# Editing a minibinder against an Ilumatobacter peptidoglycan-binding domain

A proline, flanked by glycines at the start of a helix, offers its nonpolar ring at the centre of this site. It belongs to the target, a peptidoglycan-binding domain-containing protein from Ilumatobacter. All structures and binding effects described here are computed, and none has been measured.

Target sequence: MPPSTESAPTTTELIYVDEPAEGTLKFGVQGPRSKQLQADLIVLGYLPASADDGLFGPGTAGGVRRFQEASELVVDGVAGPLSLAAVASAIAALSTVPPESVPPESVPPESVPRESVPLARSM

Starting binder, 65 residues: SPLSKEEMQEIFERIADRLWKQNLRIFNEVLKEFGRRYGMGIMDLLDAEPEYHREFIRIVQRKVQ

In silico complex, binder last:
Amino acid sequence: MPPSTESAPTTTELIYVDEPAEGTLKFGVQGPRSKQLQADLIVLGYLPASADDGLFGPGTAGGVRRFQEASELVVDGVAGPLSLAAVASAIAALSTVPPESVPPESVPPESVPRESVPLARSM
Amino acid sequence: SPLSKEEMQEIFERIADRLWKQNLRIFNEVLKEFGRRYGMGIMDLLDAEPEYHREFIRIVQRKVQ
């Protein structure tokens, strides 16, 4: 029985390691957490559209680095607990909708310079 | 006209990412050559000055020709 363990090195697949269920995401892993991180980075402006393929490659590491730099974190391209928490916080901040684009429940749509109005728009 | 630092970074990341996903064998050959010449791996390259990104691209072009 021939020992044919040396396979042709022509595979274009894939030495992607399945990502862990929790914790750090880094170059070389793949899975749904990586896909969500990529989607978040796209929304935040740190990855191009359609970069959310779940494959944490050099592009994703670059996007993490840009996010880390903007967030004054250690810039290493590794989405550790601090980076993941910071991404989640940045995304959550978008969900609270800044007042300038959507009026909050009780605040006027814009701060009118002076006293409001025609009468009082500065609520 | 010459590419800015940021334009070179984006081009490098796009080429590296595509190569990693579509031709891991050549990606590893390029990184092995780059590591031999400069002592740098992929994470070092992400942090590197543009002349290293240009060199990475030149090596890739040579290997895919």

The binder's three helices gather around that proline, target P58. Each step edits the template, meaning the best design so far, and only a superior variant replaces it. Edited residues always belong to the binder, and their partners to the target.

## Step 1: E13D, W20S, K21E

Binder E13 and K21 form salt bridges with target R66 and D53, respectively, while W20 spreads across target Y16, F27, G28 and L55 through P58. The edits are predicted to impair binding severely, and the variant cannot be placed reliably. Serine probably leaves the broad tryptophan site empty, while E21 would face a like charge.

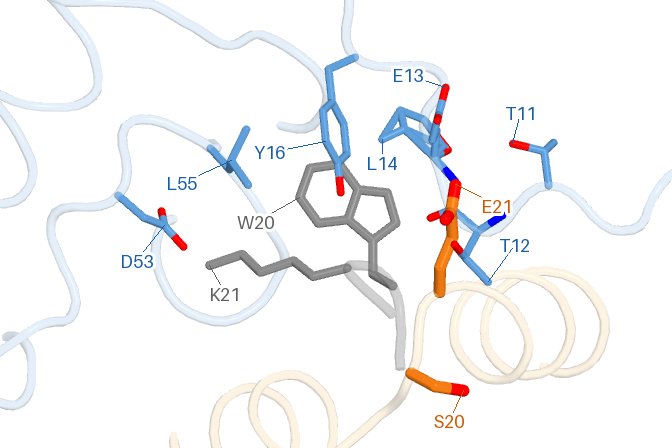
W20S and K21E overlaid on the template's pose near target Y16, D53 and L55, with old side chains gray, new ones orange and target residues blue. Only one of the repeated predictions is pictured each time, with dashes for its possible hydrogen bonds; a bond that most other predictions lack is treated as absent in the text.

## Step 2: A16I, I42W, M43L, D47T

Binder A16 touches target P58, I42 touches F27 and P58, M43 lies on A61 and G77, and D47 pairs with R65. The variant is far inferior by the score, with no dependable docking position. Larger side chains may crowd the proline, and threonine cannot form a salt bridge.

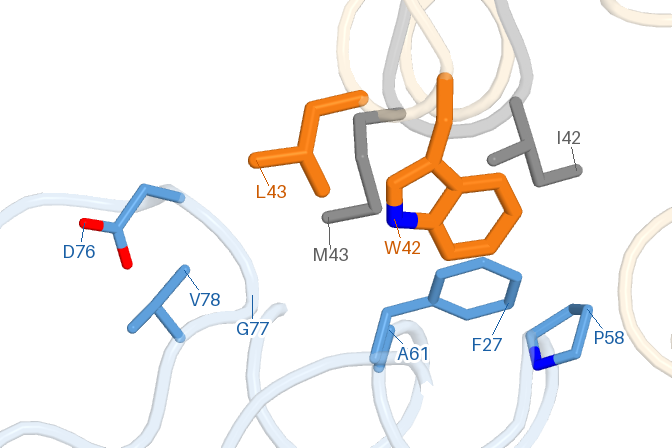
I42W and M43L near target F27, P58, A61 and G77.

## Step 3: E13Q, W20Q, F27I, I42G

Binder W20, F27 and I42 all rest against target F27 and P58, and E13 pairs with R66. The modelled interface deteriorates sharply, and the binder's position becomes uncertain. Stripping so much nonpolar surface from one patch is a likely cause.

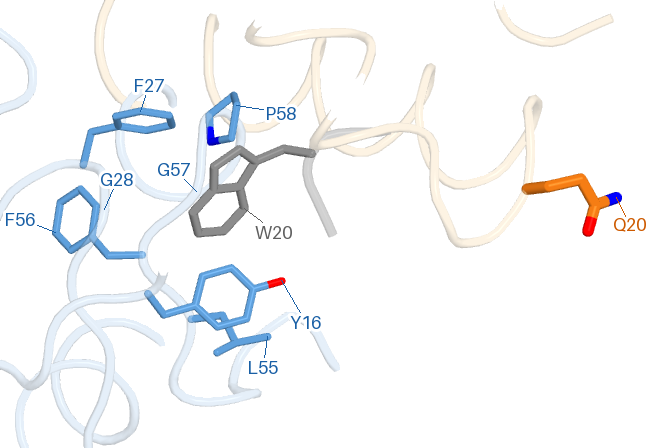
W20Q overlaid on the template's pose near target Y16, F27 and P58.

## Step 4: W20Y, L24V

Binder W20 covers the target surface between Y16 and P58, and L24 touches target I15. This pair is predicted to improve binding and enters the template.

Y20 still lies against target Y16, F27, G57 and P58, and adds a hydrogen bond involving the backbone with Y16. The shorter V24 makes no lasting contact. Tyrosine plausibly supplies the gain by combining a ring with a polar group, though neither edit is tested alone.

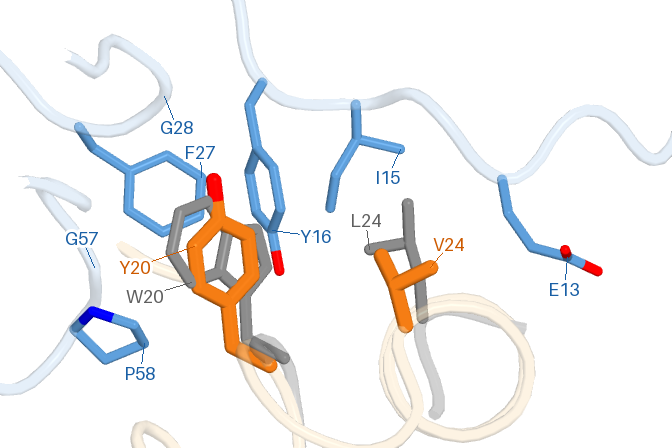
W20Y and L24V near target I15, Y16, F27 and P58.

## Step 5: E13D, D17E, R25P, M43A

Binder E13 meets target G62 and R66, and D17 lies on P58 while hydrogen-bonding to the G59 backbone. Binder R25 pairs with target E13, and M43 covers A61 and G77. By the score, the result is much inferior, and no convincing complex emerges. Proline may distort helix 2, and the longer E17 may misplace its hydrogen bond.

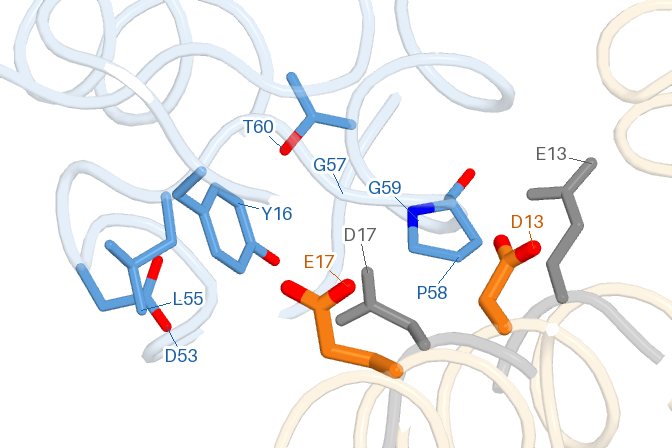
D17E and E13D near target G57, P58 and G59.

## Step 6: E6A, Q9E, V24L, R25Y

Binder E6, Q9 and V24 have no persistent target partners, while R25 forms a salt bridge with target E13. The modelled interface improves, and all four edits carry forward.

The restored L24 reaches target L14, I15 and Y16, and Y25 rests on L14. A6 and E9 remain out of contact. Better nonpolar coverage of this target loop is the likeliest explanation, although the credit cannot be divided.

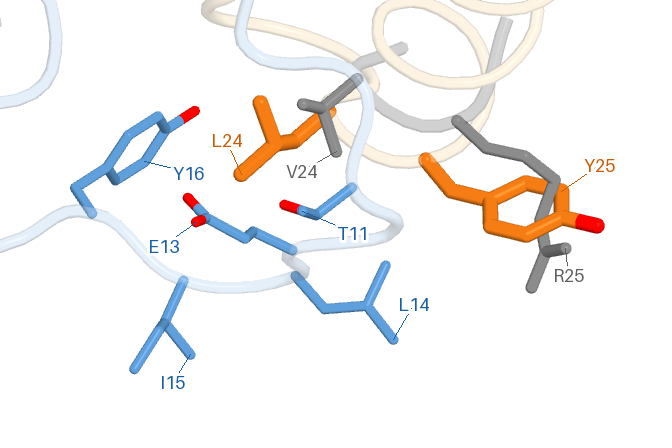
V24L and R25Y near target L14, I15 and Y16.

## Step 7: Y25R, F34H

Binder Y25 rests on target L14, whereas F34 has no regular contact with the target. A large impairment of binding is predicted, so the template stands.

R25 makes a backbone-to-backbone hydrogen bond with target E13, and H34 stays clear of the target. Elsewhere, binder Y20 loses its hydrogen bond, L46 and D47 stop packing against target R65, and binder E13 and M43 engage that arginine. The loss may reflect this wider rearrangement more than either side chain's own contacts.

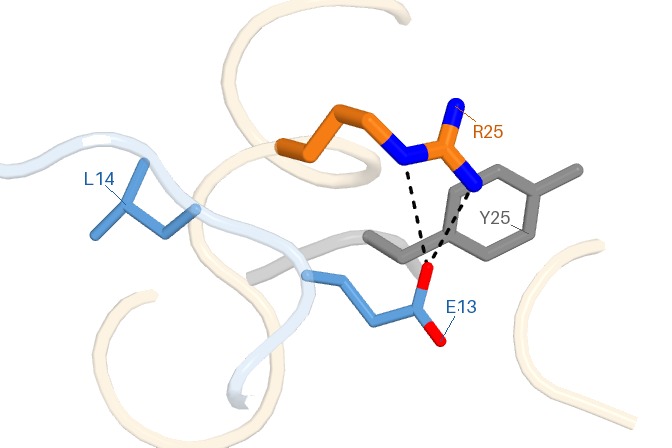
Y25R near target E13 and L14.

## Step 8: L24A, F27L, N28E, L46E

Binder L24 covers target L14 through Y16, F27 meets target F27 and P58, and L46 lies on A61 and R65. N28 has no stable partner. The modelled interface deteriorates greatly, leaving no trustworthy arrangement of the chains. Nonpolar contact probably thins in several places at once.

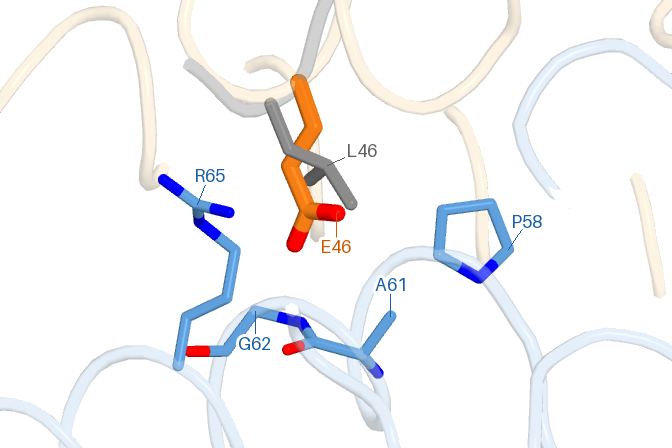
L46E overlaid on the template's pose near target A61 and R65.

## Step 9: N28L, K32D, L46T

Of these binder residues, only L46 consistently touches the target, at A61 and R65. The variant scores as far inferior and finds no reliable placement. Threonine may be too short for that contact and is less suited to a helix, but the other edits could also contribute.

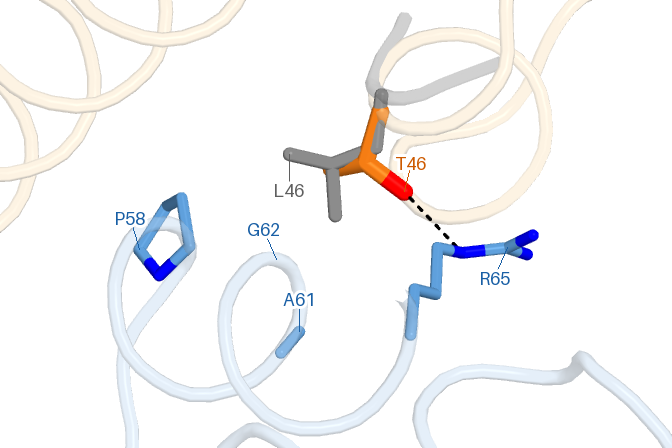
L46T near target P58, A61, G62 and R65.

## Step 10: A16F, D17I, N28Y, L31W

Binder A16 and D17 sit against target P58, with D17 also bonded to the G59 backbone. N28 and L31 lack steady partners. These edits are predicted to impair binding heavily, and the docking is unresolved. Isoleucine's side chain cannot accept a hydrogen bond, and phenylalanine may not fit where alanine does.

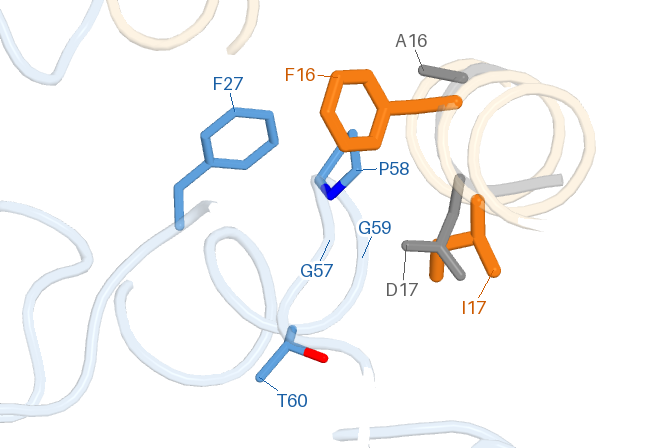
D17I and A16F overlaid on the template's pose near target P58 and G59.

## Step 11: K21I, L24F, Y25E

Binder K21 pairs with target D53 and lies along L55, L24 covers L14 through Y16, and Y25 touches L14. The modelled interface deteriorates badly, with no clear binding geometry. Losing the salt bridge while bringing an acid near target E13 could explain this, as could crowding by F24.

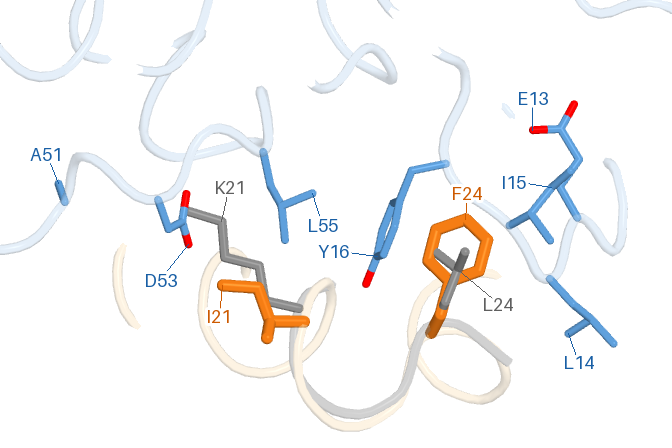
K21I and L24F overlaid on the template's pose near target I15, Y16, D53 and L55.

## Step 12: L46E, D47Y

Binder L46 lies on target A61 and R65, and D47 forms a salt bridge with R65. The score places this variant far below the template.

E46 takes over the salt bridge and Y47 leans on R65, but neither holds A61. Binder M43 also loses target A61 and G77, despite new contacts elsewhere. Charge pairing apparently cannot replace nonpolar packing under helix 3.

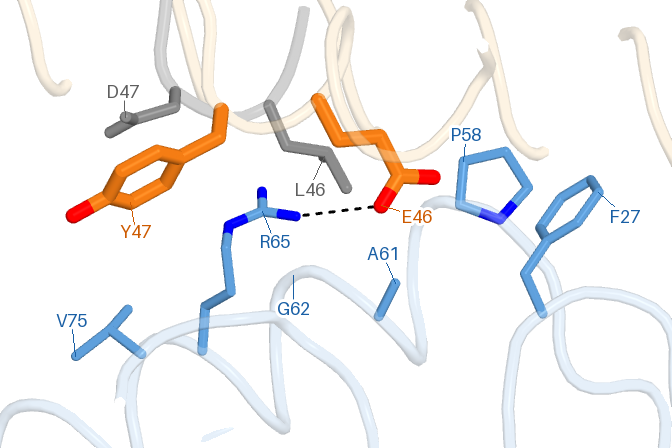
L46E and D47Y near target A61 and R65.

## Step 13: E13I, Y25R, F34H

Binder E13 pairs with target R66, Y25 touches L14, and F34 has no consistent target contact. Binding is predicted to improve, and this variant becomes the template.

I13 only grazes target P58, G59 and G62, R25 lies against L14, and H34 remains out of contact. Binder N28 now hydrogen-bonds to the backbone of target E13.

Step 7 differs only in lacking E13I, so that edit makes the difference in this background. Its light contacts hardly explain why. Removing the glutamate may prevent the alternative pairing with target R65 seen there.

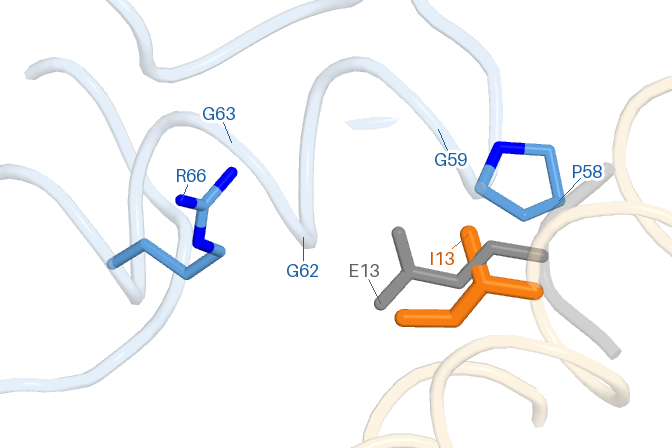
E13I near target P58, G59, G62 and R66.

## Step 14: M40H, M43N

Binder M40 sits in a loop without a steady partner, while M43 covers target A61 and G77. The variant is inferior by the score and is set aside. H40 gains no contact, and N43 merely brushes target D76. A short, polar side chain seems a poor substitute for methionine on this shallow surface.

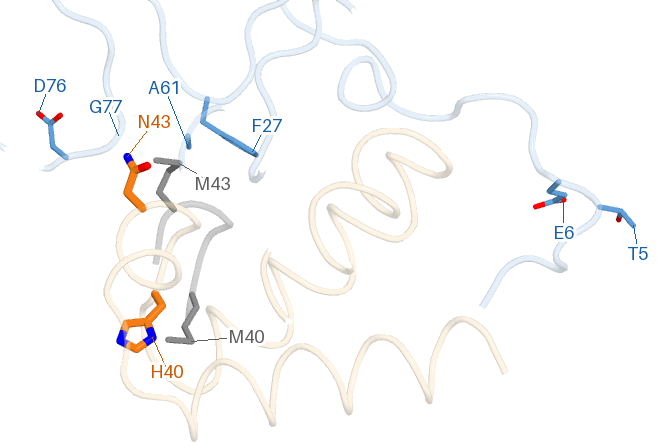
M43N and M40H near target A61, D76 and G77.

## Step 15: L24Q, R25L, N28D, D44Y

Binder L24 and R25 cover the target loop around L14, N28 bonds to the backbone of target E13, and D44 has no lasting partner. The modelled interface deteriorates substantially.

Q24 trades packing for a hydrogen bond to the target I15 backbone, L25 scarcely reaches target E13, and neither D28 nor Y44 holds a contact. The binder shifts, and Y20 loses its hydrogen bond. The new polar contact appears insufficient to keep the loop in register.

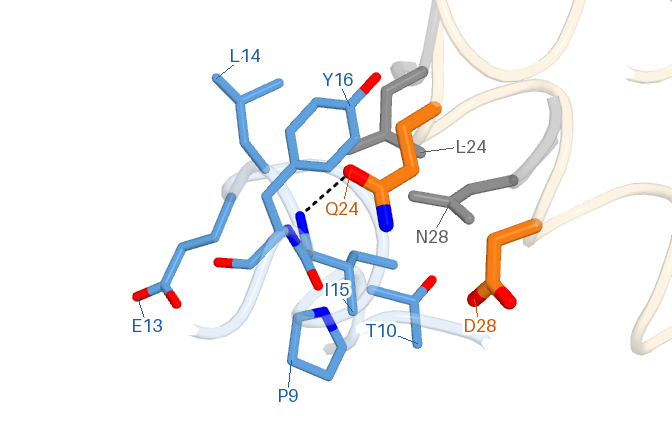
L24Q and N28D near target E13, L14, I15 and Y16.

## Step 16: Y20N, M40L

Binder Y20 bonds to target Y16 and also rests on F27, G57 and P58, while M40 has no regular partner. The pair is predicted to impair binding greatly, and no credible placement remains. As with serine and glutamine here, the missing aromatic ring is the leading suspect.

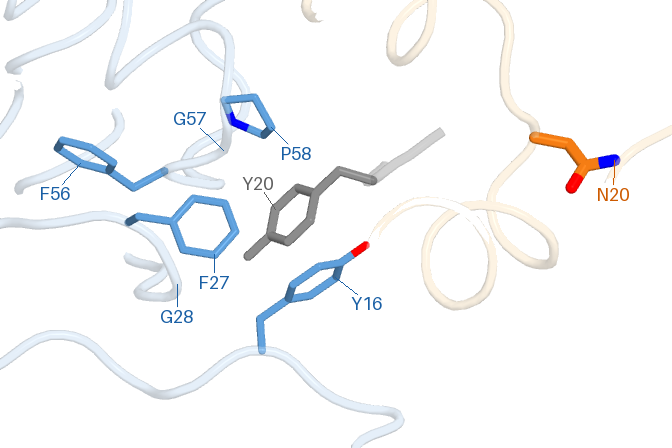
Y20N overlaid on the template's pose near target Y16, F27 and P58.

## Step 17: I13V, D17F, L24M

Binder I13 skims the target around G59, D17 bonds to that glycine's backbone, and L24 covers L14 through Y16. By the score this variant is far inferior, and its docking is uncertain. D17F is the most drastic edit and probably the costliest, replacing a small hydrogen-bond acceptor with a bulky ring.

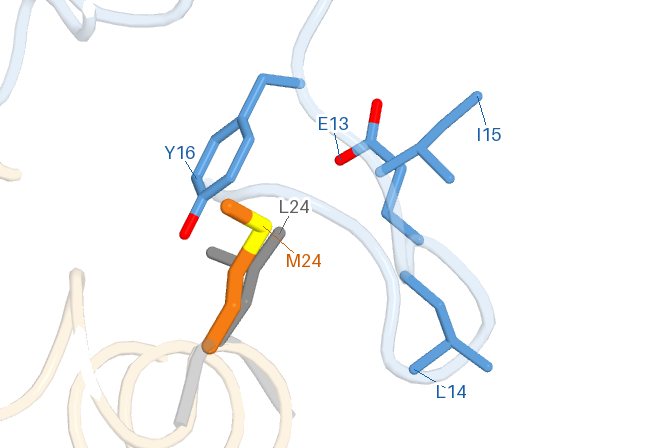
L24M overlaid on the template's pose near target L14, I15 and Y16.

## The resulting design

The best design comes from step 13. It carries E6A, Q9E, E13I, W20Y and F34H, with L24 and R25 back at their starting identities. It is far superior to the start by the score, and its interface is predicted with confidence.

Final sequence: SPLSKAEMEEIFIRIADRLYKQNLRIFNEVLKEHGRRYGMGIMDLLDAEPEYHREFIRIVQRKVQ

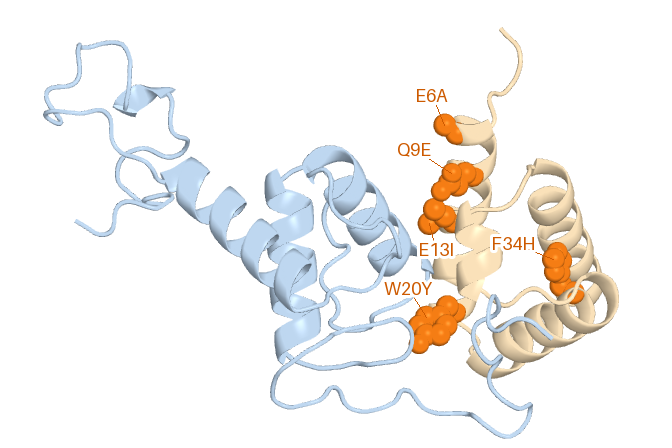
The final complex, with the target pale blue, the binder pale orange and side chains that differ from the start as orange spheres.

## What this target wants

The predictions favor an aromatic residue at binder position 20, with tyrosine both packing and hydrogen-bonding to target Y16. Around target P58, they favor a small A16, nonpolar F27 and I42, and D17 to bond with the G59 backbone.

On one flank, binder L24 covers target L14 through Y16, helped by R25 and N28. On the other, nonpolar M43 and L46 cover target A61. The favored salt bridges join binder K21 to target D53 and binder D47 to target R65. At binder position 13, isoleucine is preferred to glutamate when R25 and H34 are present.

The predictions argue against small or non-aromatic polar residues at binder position 20, extra bulk at 16 and 17, and polar replacements at 24, 43 and 46. Because every step combines edits, most of these preferences are inferences from groups of changes.